# A minibinder for an Acidobacteriota heme-binding protein

The target is a heme-binding protein from unclassified Acidobacteriota: MKKIAMFAAALAMSASAYAQTPMPLSRAVVSDEVAGRTLMKMQINATVARQLVDACLDFAKTQPNGPGTYAIFVLTPTGDIVDAHVMDGVLPIGVETGLMKAQTALYARTPSSEVAQRFPTLEGRAIRMDLGREKGLSYYFVGGGLPIVVENQLIGAMGVGGGNMDEMCAYTALTKVLGPQKPLPQPAARGGGAGGNAPAGGGAAGGGGQGGGGGRGGRGRGGQQ

The starting binder has 63 residues: MPRRSPDGRIPQVIENRRGLRVPFTSDTPQEDLFDAIFNAQRQGGDVTIRPIPDEEYDALAAQ

Predicted starting complex, target first:
């Protein structure tokens, strides 16, 4: 803009000629300050990432209804794994979907459970999965992925899969390590309680769960289907 | 902050409880990463992933 102001002042015929001059690059791109905030993001450090993983592991030992078994991932803002822990006994689908939940939360800057509620139809999800596949992004519409936000900056994401309280594992870890978190989204109008089992609780619910679709494994809350 | 190598990769290690250590980077294809995780889990239980210094990565990758 400063160069535009100078040009306007320098050219007596220039009101119309100003509209015909090539746009300067500085007017066509984001400012250096905006680029610094949007293109070169701060990243979660290895110490905090380990603390998050360890806090979810502690939750796994002390959670209601017996110990949980989880695959836990912490990603940078670019989607690179900075830390992870896969417990013995987590099935491959639980490991894979645990990472996908973290990626979903990262891409949407939103809990993966909320993403699932935002796009409740198979058509809407299929469109996003197709776009995600084209962009190398793996959308997964199940709770257990949470964005990691500190001072309004997205510094990474956490994903948990394979267990019966995946989202609570991540949420408890974030709260313990980083302080108070936004409340998790309430279940959509389907009437199920957060963390509940289907139809009335019951351990091995779905969500990043065993066998990629053991029906009753998907019961209840904690990211099960 | 995870340390990045001069080429922009993040050198890391997959470990299990039996002492297996498999080097990888942020550029490792996801299929290969999962194969390494599952193999480590089958051999030695719980698997961890953590960043490592370039010199540690180079030493492991040379094995």
């Amino acid at each position: 803009m400063k160069k535009i102001a100078m040009f306007a002042a320098a050219l007596a015929m220039s009101a119309s000629a100003y509209a015909q001059t090539p746009m300067p690059l500085s007017r066509a791109v984001v400012s250096d300050e905006v680029a610094g905030r949007t293109l070169m993001k701060m990243q979660i450090n290895a110490t905090v990432a380990r603390q998050l993983v360890d806090a979810c592991l502690d939750f796994a030992k002390t959670q209601p209804n017996g110990p949980g078994t989880y695959a836990i991932f912490v990603l940078t803002p670019t989607g690179d794994i900075v830390d992870a822990h896969v417990m013995d006994g987590v099935l491959p689908i639980g490991v894979e979907t645990g990472l996908m939940k973290a990626q979903t939360a990262l891409y949407a800057r939103t809990p993966s459970s909320e993403v699932a509620q935002r796009f409740p139809t198979l058509e809407g999800r299929a469109i996003r999965m197709d776009l995600g596949r084209e962009k190398g992004l793996s959308y997964y519409f199940v709770g257990g992925g949470l964005p990691i936000v500190v001072e309004n900056q997205l510094i990474g994401a956490m994903g948990v899969g394979g267990g019966n309280m995946d989202e609570m594992c991540a949420y408890t870890a974030l709260t313990k390590v980083l302080g108070p978190q936004k409340p998790l989204p309430q279940p959509a109008a389907r009437g199920g309680g957060a963390g509940g089992n289907a139809p009335a609780g019951g351990g091995a619910a779905g969500g990043g769960g065993q066998g990629g679709g053991g029906g009753r494994g998907g019961r209840g809350r904690g990211g099960q289907q | 902050m995870p340390r990045r190598s001069p080429d922009g990769r993040i050198p890391q290690v997959i470990e299990n409880r039996r002492g297996l250590r498999v080097p990888f980077t942020s550029d490792t294809p996801q299929e290969d990463l999962f194969d390494a995780i599952f193999n480590a889990q089958r051999q030695g239980g719980d698997v961890t992933i953590r960043p490592i210094p370039d010199e540690e990565y180079d030493a492991l990758a040379a094995q």

The site centers on a target strand, Val82 to Val86, with Asp80 and Ile81 on one side and a loop from Met87 to Val90 on the other. Nearby, target Pro92, Val95, Glu96, Leu99 and Gln103 form a helical surface. The binder pairs its third strand with the target strand and lays its first helix against the helical surface.

All structures and binding outcomes here come from a structure prediction model, and none has been measured in an experiment. Each step mutates the parent, meaning the best binder so far.

1. Phe34→Arg and Gln41→Ile alter the binder's first helix. Phe34 rests against target Val95, Glu96 and Leu99, while Gln41 hydrogen-bonds to the backbone of target Met87 and Val90. The pair is predicted to destabilize the complex greatly and is discarded. No reliable pose emerges. Placing a charge against a largely nonpolar patch is a plausible cause, though the two mutations cannot be separated.

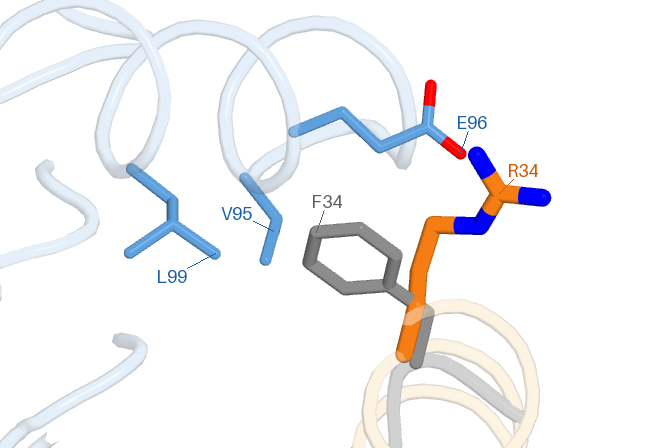
Phe34→Arg, overlaid on the parent's pose, with the old side chain gray, the new one orange, and target Val95, Glu96 and Leu99 blue. In every panel, a dashed line is a polar contact in that particular model; the description keeps to bonds found in a majority of the models.

2. Arg17→Glu changes a loop residue that grazes target His85, and Gln30→Met a helix residue lying against target Leu99. Predicted stability is about the same, so the parent stays. Glu17 has no lasting contact, while Met30 still meets Leu99. Methionine probably offers the leucine a surface comparable to glutamine's carbon chain.

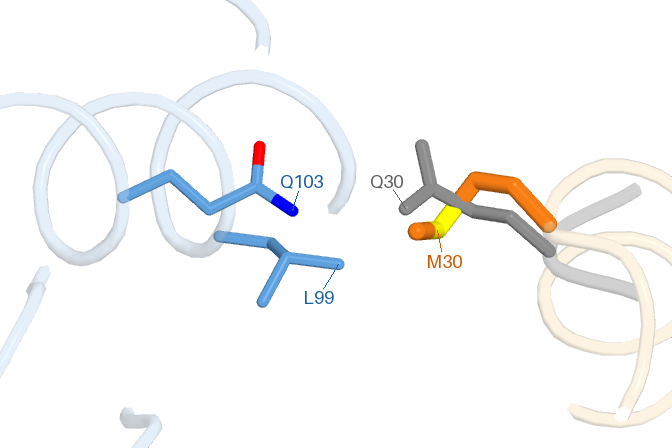
Gln30→Met beside target Leu99 and Gln103.

3. Ser26→Arg replaces a loop residue at the fringe of target Asp80, while Phe34→Trp enlarges the ring on target Val95, Glu96 and Leu99. Together they are predicted to destabilize the complex severely, and neither is kept. The contacts do not explain this: Arg26 gains a salt bridge to Asp80, and Trp34 retains the old partners. The larger ring may fit poorly, but either mutation could be responsible.

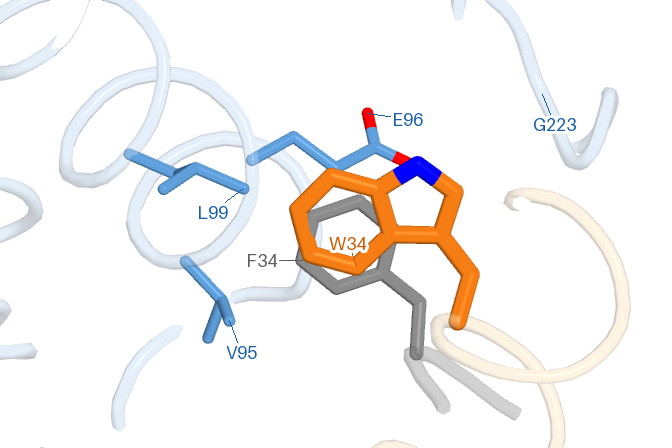
Phe34→Trp with target Val95, Glu96 and Leu99.

4. Arg17→Glu, Phe38→Asp and Arg50→Ser come together. The helix residue Phe38 covers target Pro92, Val95 and Glu96. Binder Arg17 skims target His85, and binder Arg50, in the third strand, skims the target's Arg50 and Val82. The set is predicted to leave stability essentially unchanged and is not adopted. Asp38 only brushes Pro92, Ser50 remains peripheral, and Glu17 has no steady partner. Binder Ile37 gains contact with target Val95, perhaps compensating for the missing ring.

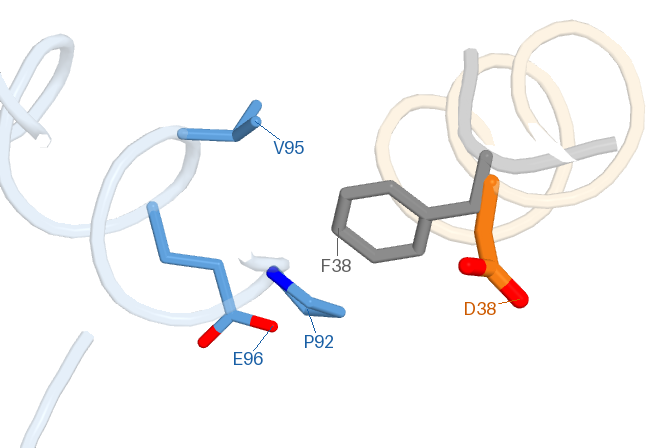
Phe38→Asp near target Pro92, Val95 and Glu96.

5. Val47→Arg alters a strand residue whose backbone pairs with target Val86. With it come Arg17→Ala, near target His85, and Phe38→Val, over target Pro92, Val95 and Glu96. The combination is predicted to destabilize the complex and is dropped. Arg47 keeps the pairing and bonds to the backbone of target Met87, which binder Gln41 releases. Val38 holds only Pro92, and Ala17 disengages. Since step 4 tolerates changes at binder positions 17 and 38, the long, charged Arg47 is the likeliest cause.

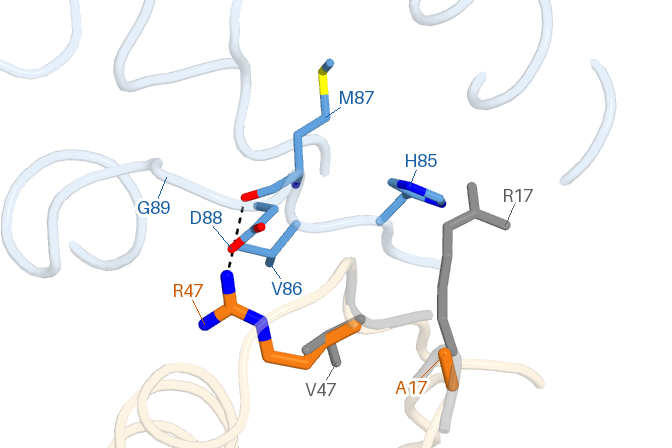
Val47→Arg and Arg17→Ala along target His85 to Gly89.

6. Ile37→Leu and Phe38→Leu change helix neighbors, the first touching target Val86 and the second target Pro92, Val95 and Glu96. They are predicted to destabilize the complex, leaving the parent in place. Leu37 trades Val86 for target Phe73, and Leu38 loses Glu96. Given the tolerance at binder position 38, the loss may reflect a better fit of isoleucine's branching against Val86.

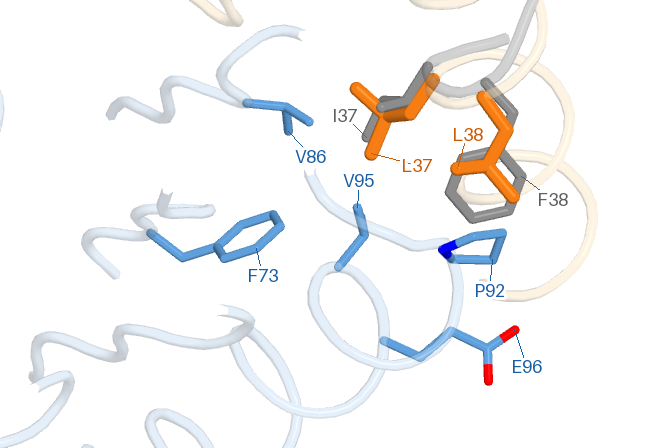
Ile37→Leu and Phe38→Leu among target Phe73, Val86, Pro92, Val95 and Glu96.

7. Phe38→Val removes the ring from target Pro92, Val95 and Glu96, and Gln41→Met removes the amide bonded to the backbone of target Met87 and Val90. Little change in stability is predicted, and the parent is retained. Val38 touches Pro92, Met41 leans on target Asp88, and binder Ile37 reaches target Val95. New packing may offset the lost hydrogen bonds. The tolerance of Val38 also strengthens the case against Arg47 in step 5.

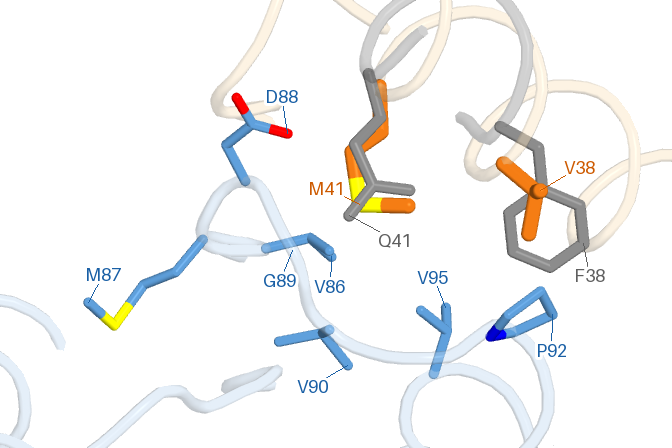
Gln41→Met and Phe38→Val with target Val86 to Val90, Pro92 and Val95.

8. Met1→Ser changes the binder's terminus, loosely adjacent to target Gln43 through Ala46, and Val47→Trp changes the strand residue paired with target Val86. These mutations are predicted to destabilize the complex sharply and are rejected. The binder can no longer be placed with confidence. A bulky indole may obstruct the strand pairing, although the terminal mutation is not tested alone.

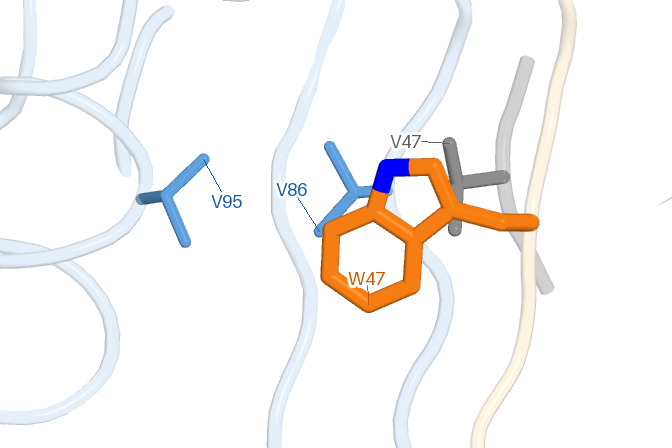
Val47→Trp with target Val86 and Val95.

9. Arg4→Ile and Asp46→Glu both fall in loops. Arg4 forms a salt bridge with target Asp80, while Asp46 touches target Met87 and hydrogen-bonds to target His85 and the Asp88 backbone. The pair is predicted to destabilize the complex and is set aside. The pose shifts, with Ile4 meeting target Val34. Glu46 keeps its bond to His85 but brings its negative charge close to Asp88. Repulsion and the lost salt bridge may outweigh gains elsewhere, including a bridge from binder Arg17 to target Asp88.

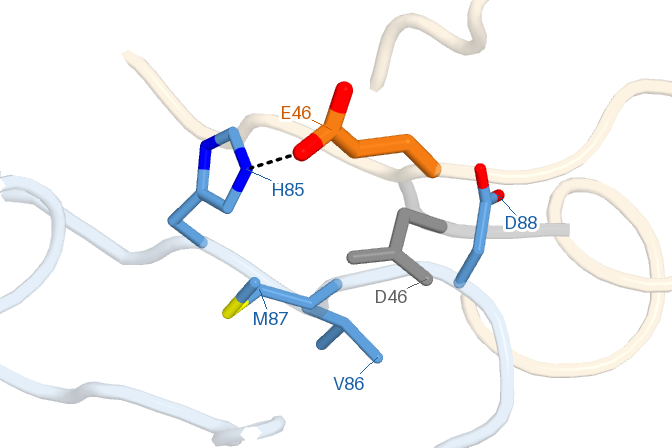
Asp46→Glu beside target His85, Val86, Met87 and Asp88.

10. Pro2→Val replaces a loop residue resting on target Thr76 and Val82, and Val47→Met lengthens the side chain opposite target Val86. The changes are predicted to destabilize the complex, so the parent stands. Val2 retains only Val82, while Met47 preserves the backbone pairing and adds packing against Val86. Every larger residue tried at binder position 47 accompanies a loss, suggesting limited room, though each comes with other mutations.

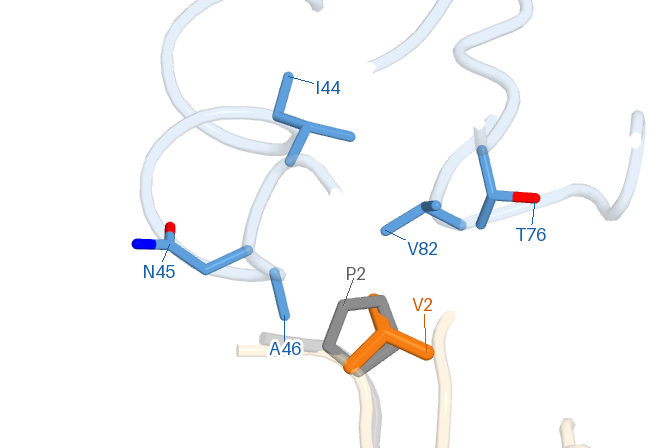
Pro2→Val with target Ile44 to Ala46, Thr76 and Val82.

11. Gln12→Leu, Gln30→Arg and Phe38→Tyr are combined. Gln12, in the first strand, bonds to the backbone of target Ile81. Gln30 touches target Leu99, and Phe38 covers target Pro92, Val95 and Glu96. The set is predicted to stabilize the complex, and this variant becomes the parent. Tyr38 keeps the ring contacts and adds hydrogen bonds to Glu96 and the Pro92 backbone. Arg30 bonds to target Ser138, and binder Thr48 to target His85. Leu12 makes only faint contact, and binder Ile10 leaves target Asp80. The new polar contacts may explain the gain, but no single mutation can be credited.

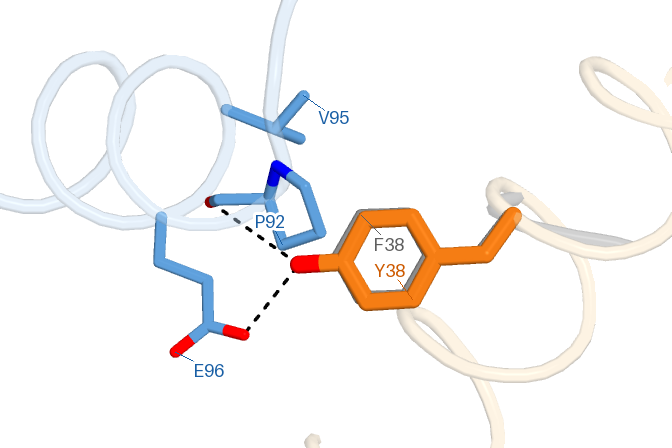
Phe38→Tyr against target Pro92, Val95 and Glu96.

12. Pro2→Leu and Arg3→Glu accompany Gln41→Ala. In this parent, Pro2 lies against target Asn45, Arg3 has no regular partner, and Gln41 bonds to the backbone of target Met87 and Val90. A large destabilization is predicted, and the variant is dropped. Leu2 and Ala41 make no lasting contact, Glu3 grazes target Val34, and binder Ile37 and Thr48 lose target Val86 and His85. Unlike methionine in step 7, alanine may be too short to replace hydrogen bonds with packing, though the terminal mutations could contribute.

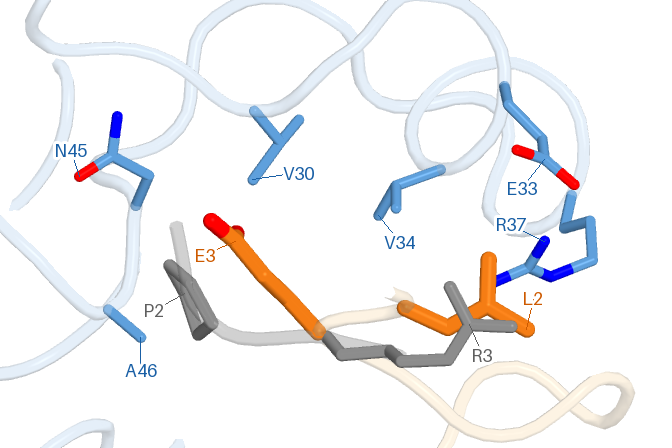
Pro2→Leu and Arg3→Glu, with the parent overlaid on the new pose, near target Glu33, Val34, Arg37 and Asn45.

13. Leu12→Ile changes a residue in light contact with target Ile81 and Val82. Ile49→Arg changes a third-strand residue that sits against target Ala84 and makes backbone hydrogen bonds with it and with target Arg50. The pair is predicted to destabilize the complex greatly and is not kept. No dependable pose is available to interpret. Because the first swap is conservative, a charge in the nonpolar strand contact is the more probable cause.

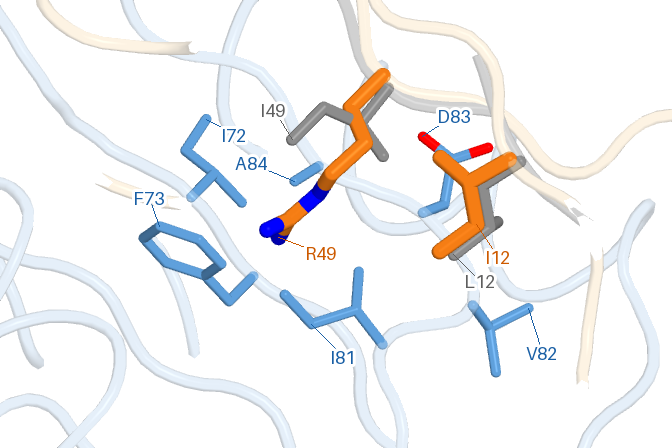
Ile49→Arg and Leu12→Ile, overlaid on the parent's pose, with target Ile72, Phe73 and Ile81 to Ala84.

14. Pro51→Ile alters a third-strand residue that skims target Ala46, Val82 and Asp83, and Asp54→Glu a second-helix residue with no steady target contact. They are predicted to stabilize the complex, and both enter the parent. Ile51 settles against Val82, binder Ile10 regains target Asp80, and Glu54 stays unengaged. Isoleucine suits a strand better than proline and offers Val82 a branched nonpolar surface, a plausible explanation that this pair does not isolate.

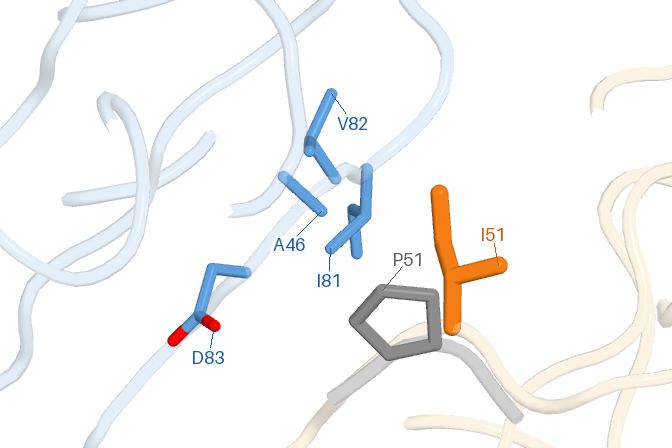
Pro51→Ile beside target Ala46, Ile81, Val82 and Asp83.

15. Pro2→Leu, near the terminus, and Phe24→Ile, in the second strand, replace residues with no persistent target contact in this parent. They are predicted neither to stabilize nor to destabilize the complex appreciably, and are not retained. Binder Leu12 loses some packing with target Ile81, but both new side chains remain off the interface, which probably explains the indifference.

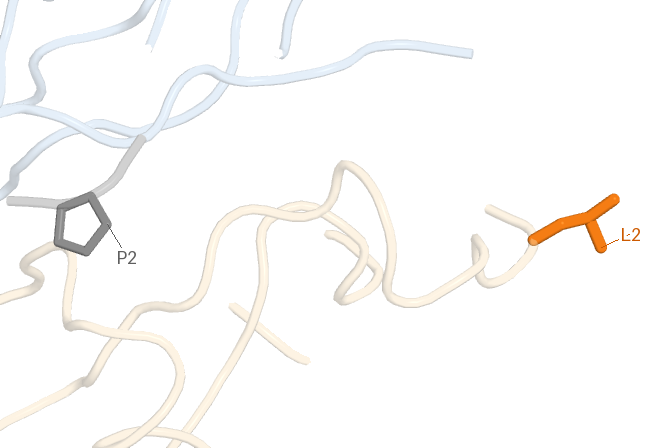
Pro2→Leu, with the parent overlaid on the new pose and no target residue close enough to draw.

16. Arg30→Glu reverses the charge of a helix residue now lying on target Leu99, and Gly45→Tyr adds a ring to the loop that brushes target Asp88. The pair is predicted to destabilize the complex strongly and is discarded. Glu30 bonds to target Gln103, Tyr45 remains marginal, and binder Gln41 loses its bond to target Met87. The loop may need glycine's flexibility, or the acid may suit the Leu99 surface poorly; the contacts do not settle which.

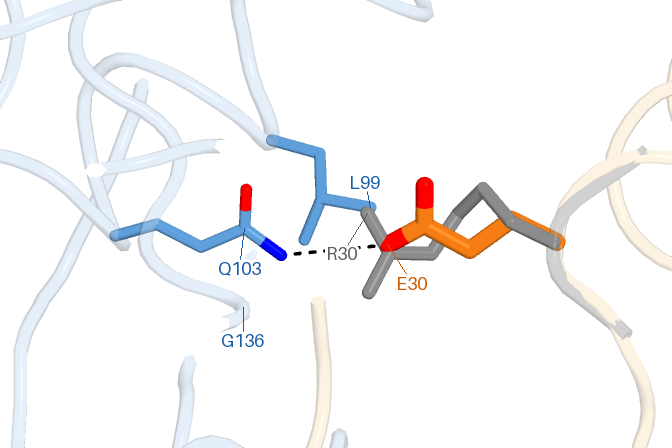
Arg30→Glu with target Leu99, Gln103 and Gly136.

17. Pro11→Leu changes a first-strand residue without a steady partner, and Tyr38→Phe removes the hydroxyl bonded to target Glu96 and the Pro92 backbone. Predicted stability hardly moves, and the parent stays. Phe38 keeps the ring contacts, while binder Arg30 shifts from target Leu99 to Gln103. The hydroxyl therefore seems dispensable, which cautions against attributing the gain in step 11 to tyrosine alone.

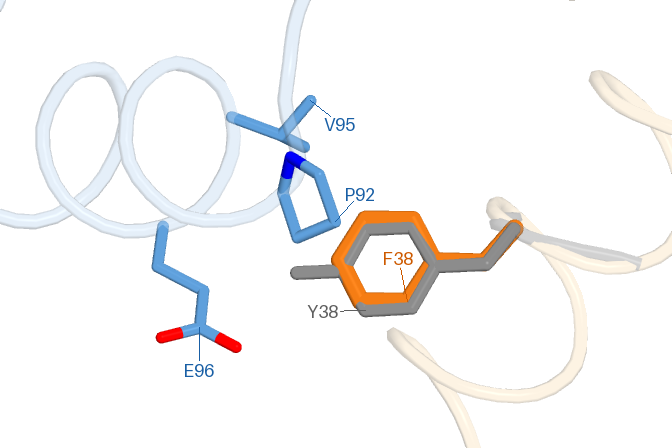
Tyr38→Phe against target Pro92, Val95 and Glu96.

18. Ile10→Leu reshapes a loop residue resting on target Asp80, and Pro11→Leu replaces its unengaged neighbor. The complex is predicted to be about as stable as before, and neither is adopted. Leu10 only skirts target Thr76, Asp80 and Ile81, and Leu11 finds no partner. Close packing at binder position 10 appears to contribute little.

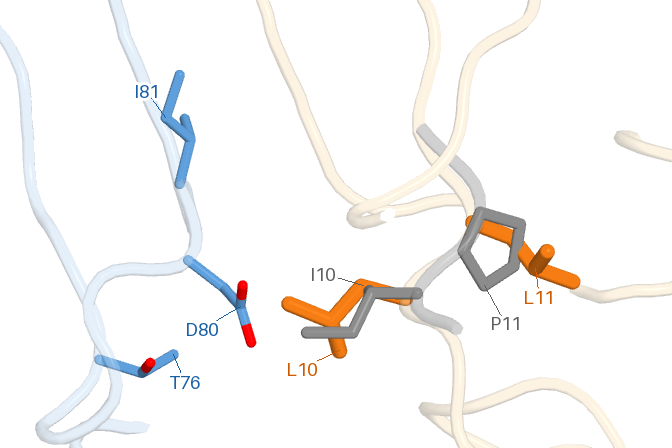
Ile10→Leu and Pro11→Leu near target Thr76, Asp80 and Ile81.

The best design is the parent formed in step 14: MPRRSPDGRIPLVIENRRGLRVPFTSDTPREDLFDAIYNAQRQGGDVTIRIIPEEEYDALAAQ

It carries Gln12→Leu, Gln30→Arg, Phe38→Tyr, Pro51→Ile and Asp54→Glu. Together these are predicted to stabilize the complex greatly relative to the start, and the interface is modelled with confidence.

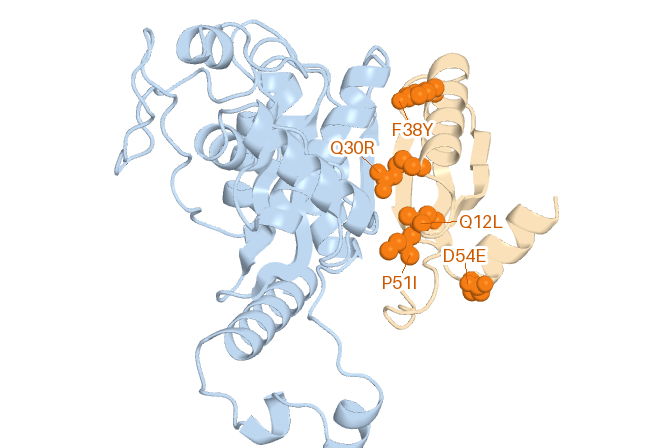
The final complex, with the target pale blue, the binder pale orange and side chains that differ from the start as orange spheres.

For this target, the predictions favor a binder strand that pairs with target Ala84 and Val86 and carries branched nonpolar side chains: Val47, Ile49 and Ile51, the last against target Val82. Alongside, the short polar Asp46 and Thr48 of the binder hydrogen-bond to target His85.

On the binder's helix, they favor Phe34 over target Val95 and Leu99, Ile37 against target Val86, and a residue at position 41 long enough to reach the target loop, such as glutamine or methionine. Binder position 38 is permissive, although an aromatic ring makes the fullest contact. Position 30 accommodates arginine, glutamine or methionine beside target Leu99.

The predictions disfavor variants with large side chains at binder position 47, arginine at 34 or 49, tryptophan at 34, leucine at 37, alanine at 41, tyrosine at 45, or glutamate at 30 or 46. Each of these appears only alongside other mutations, so the individual cautions remain inferences.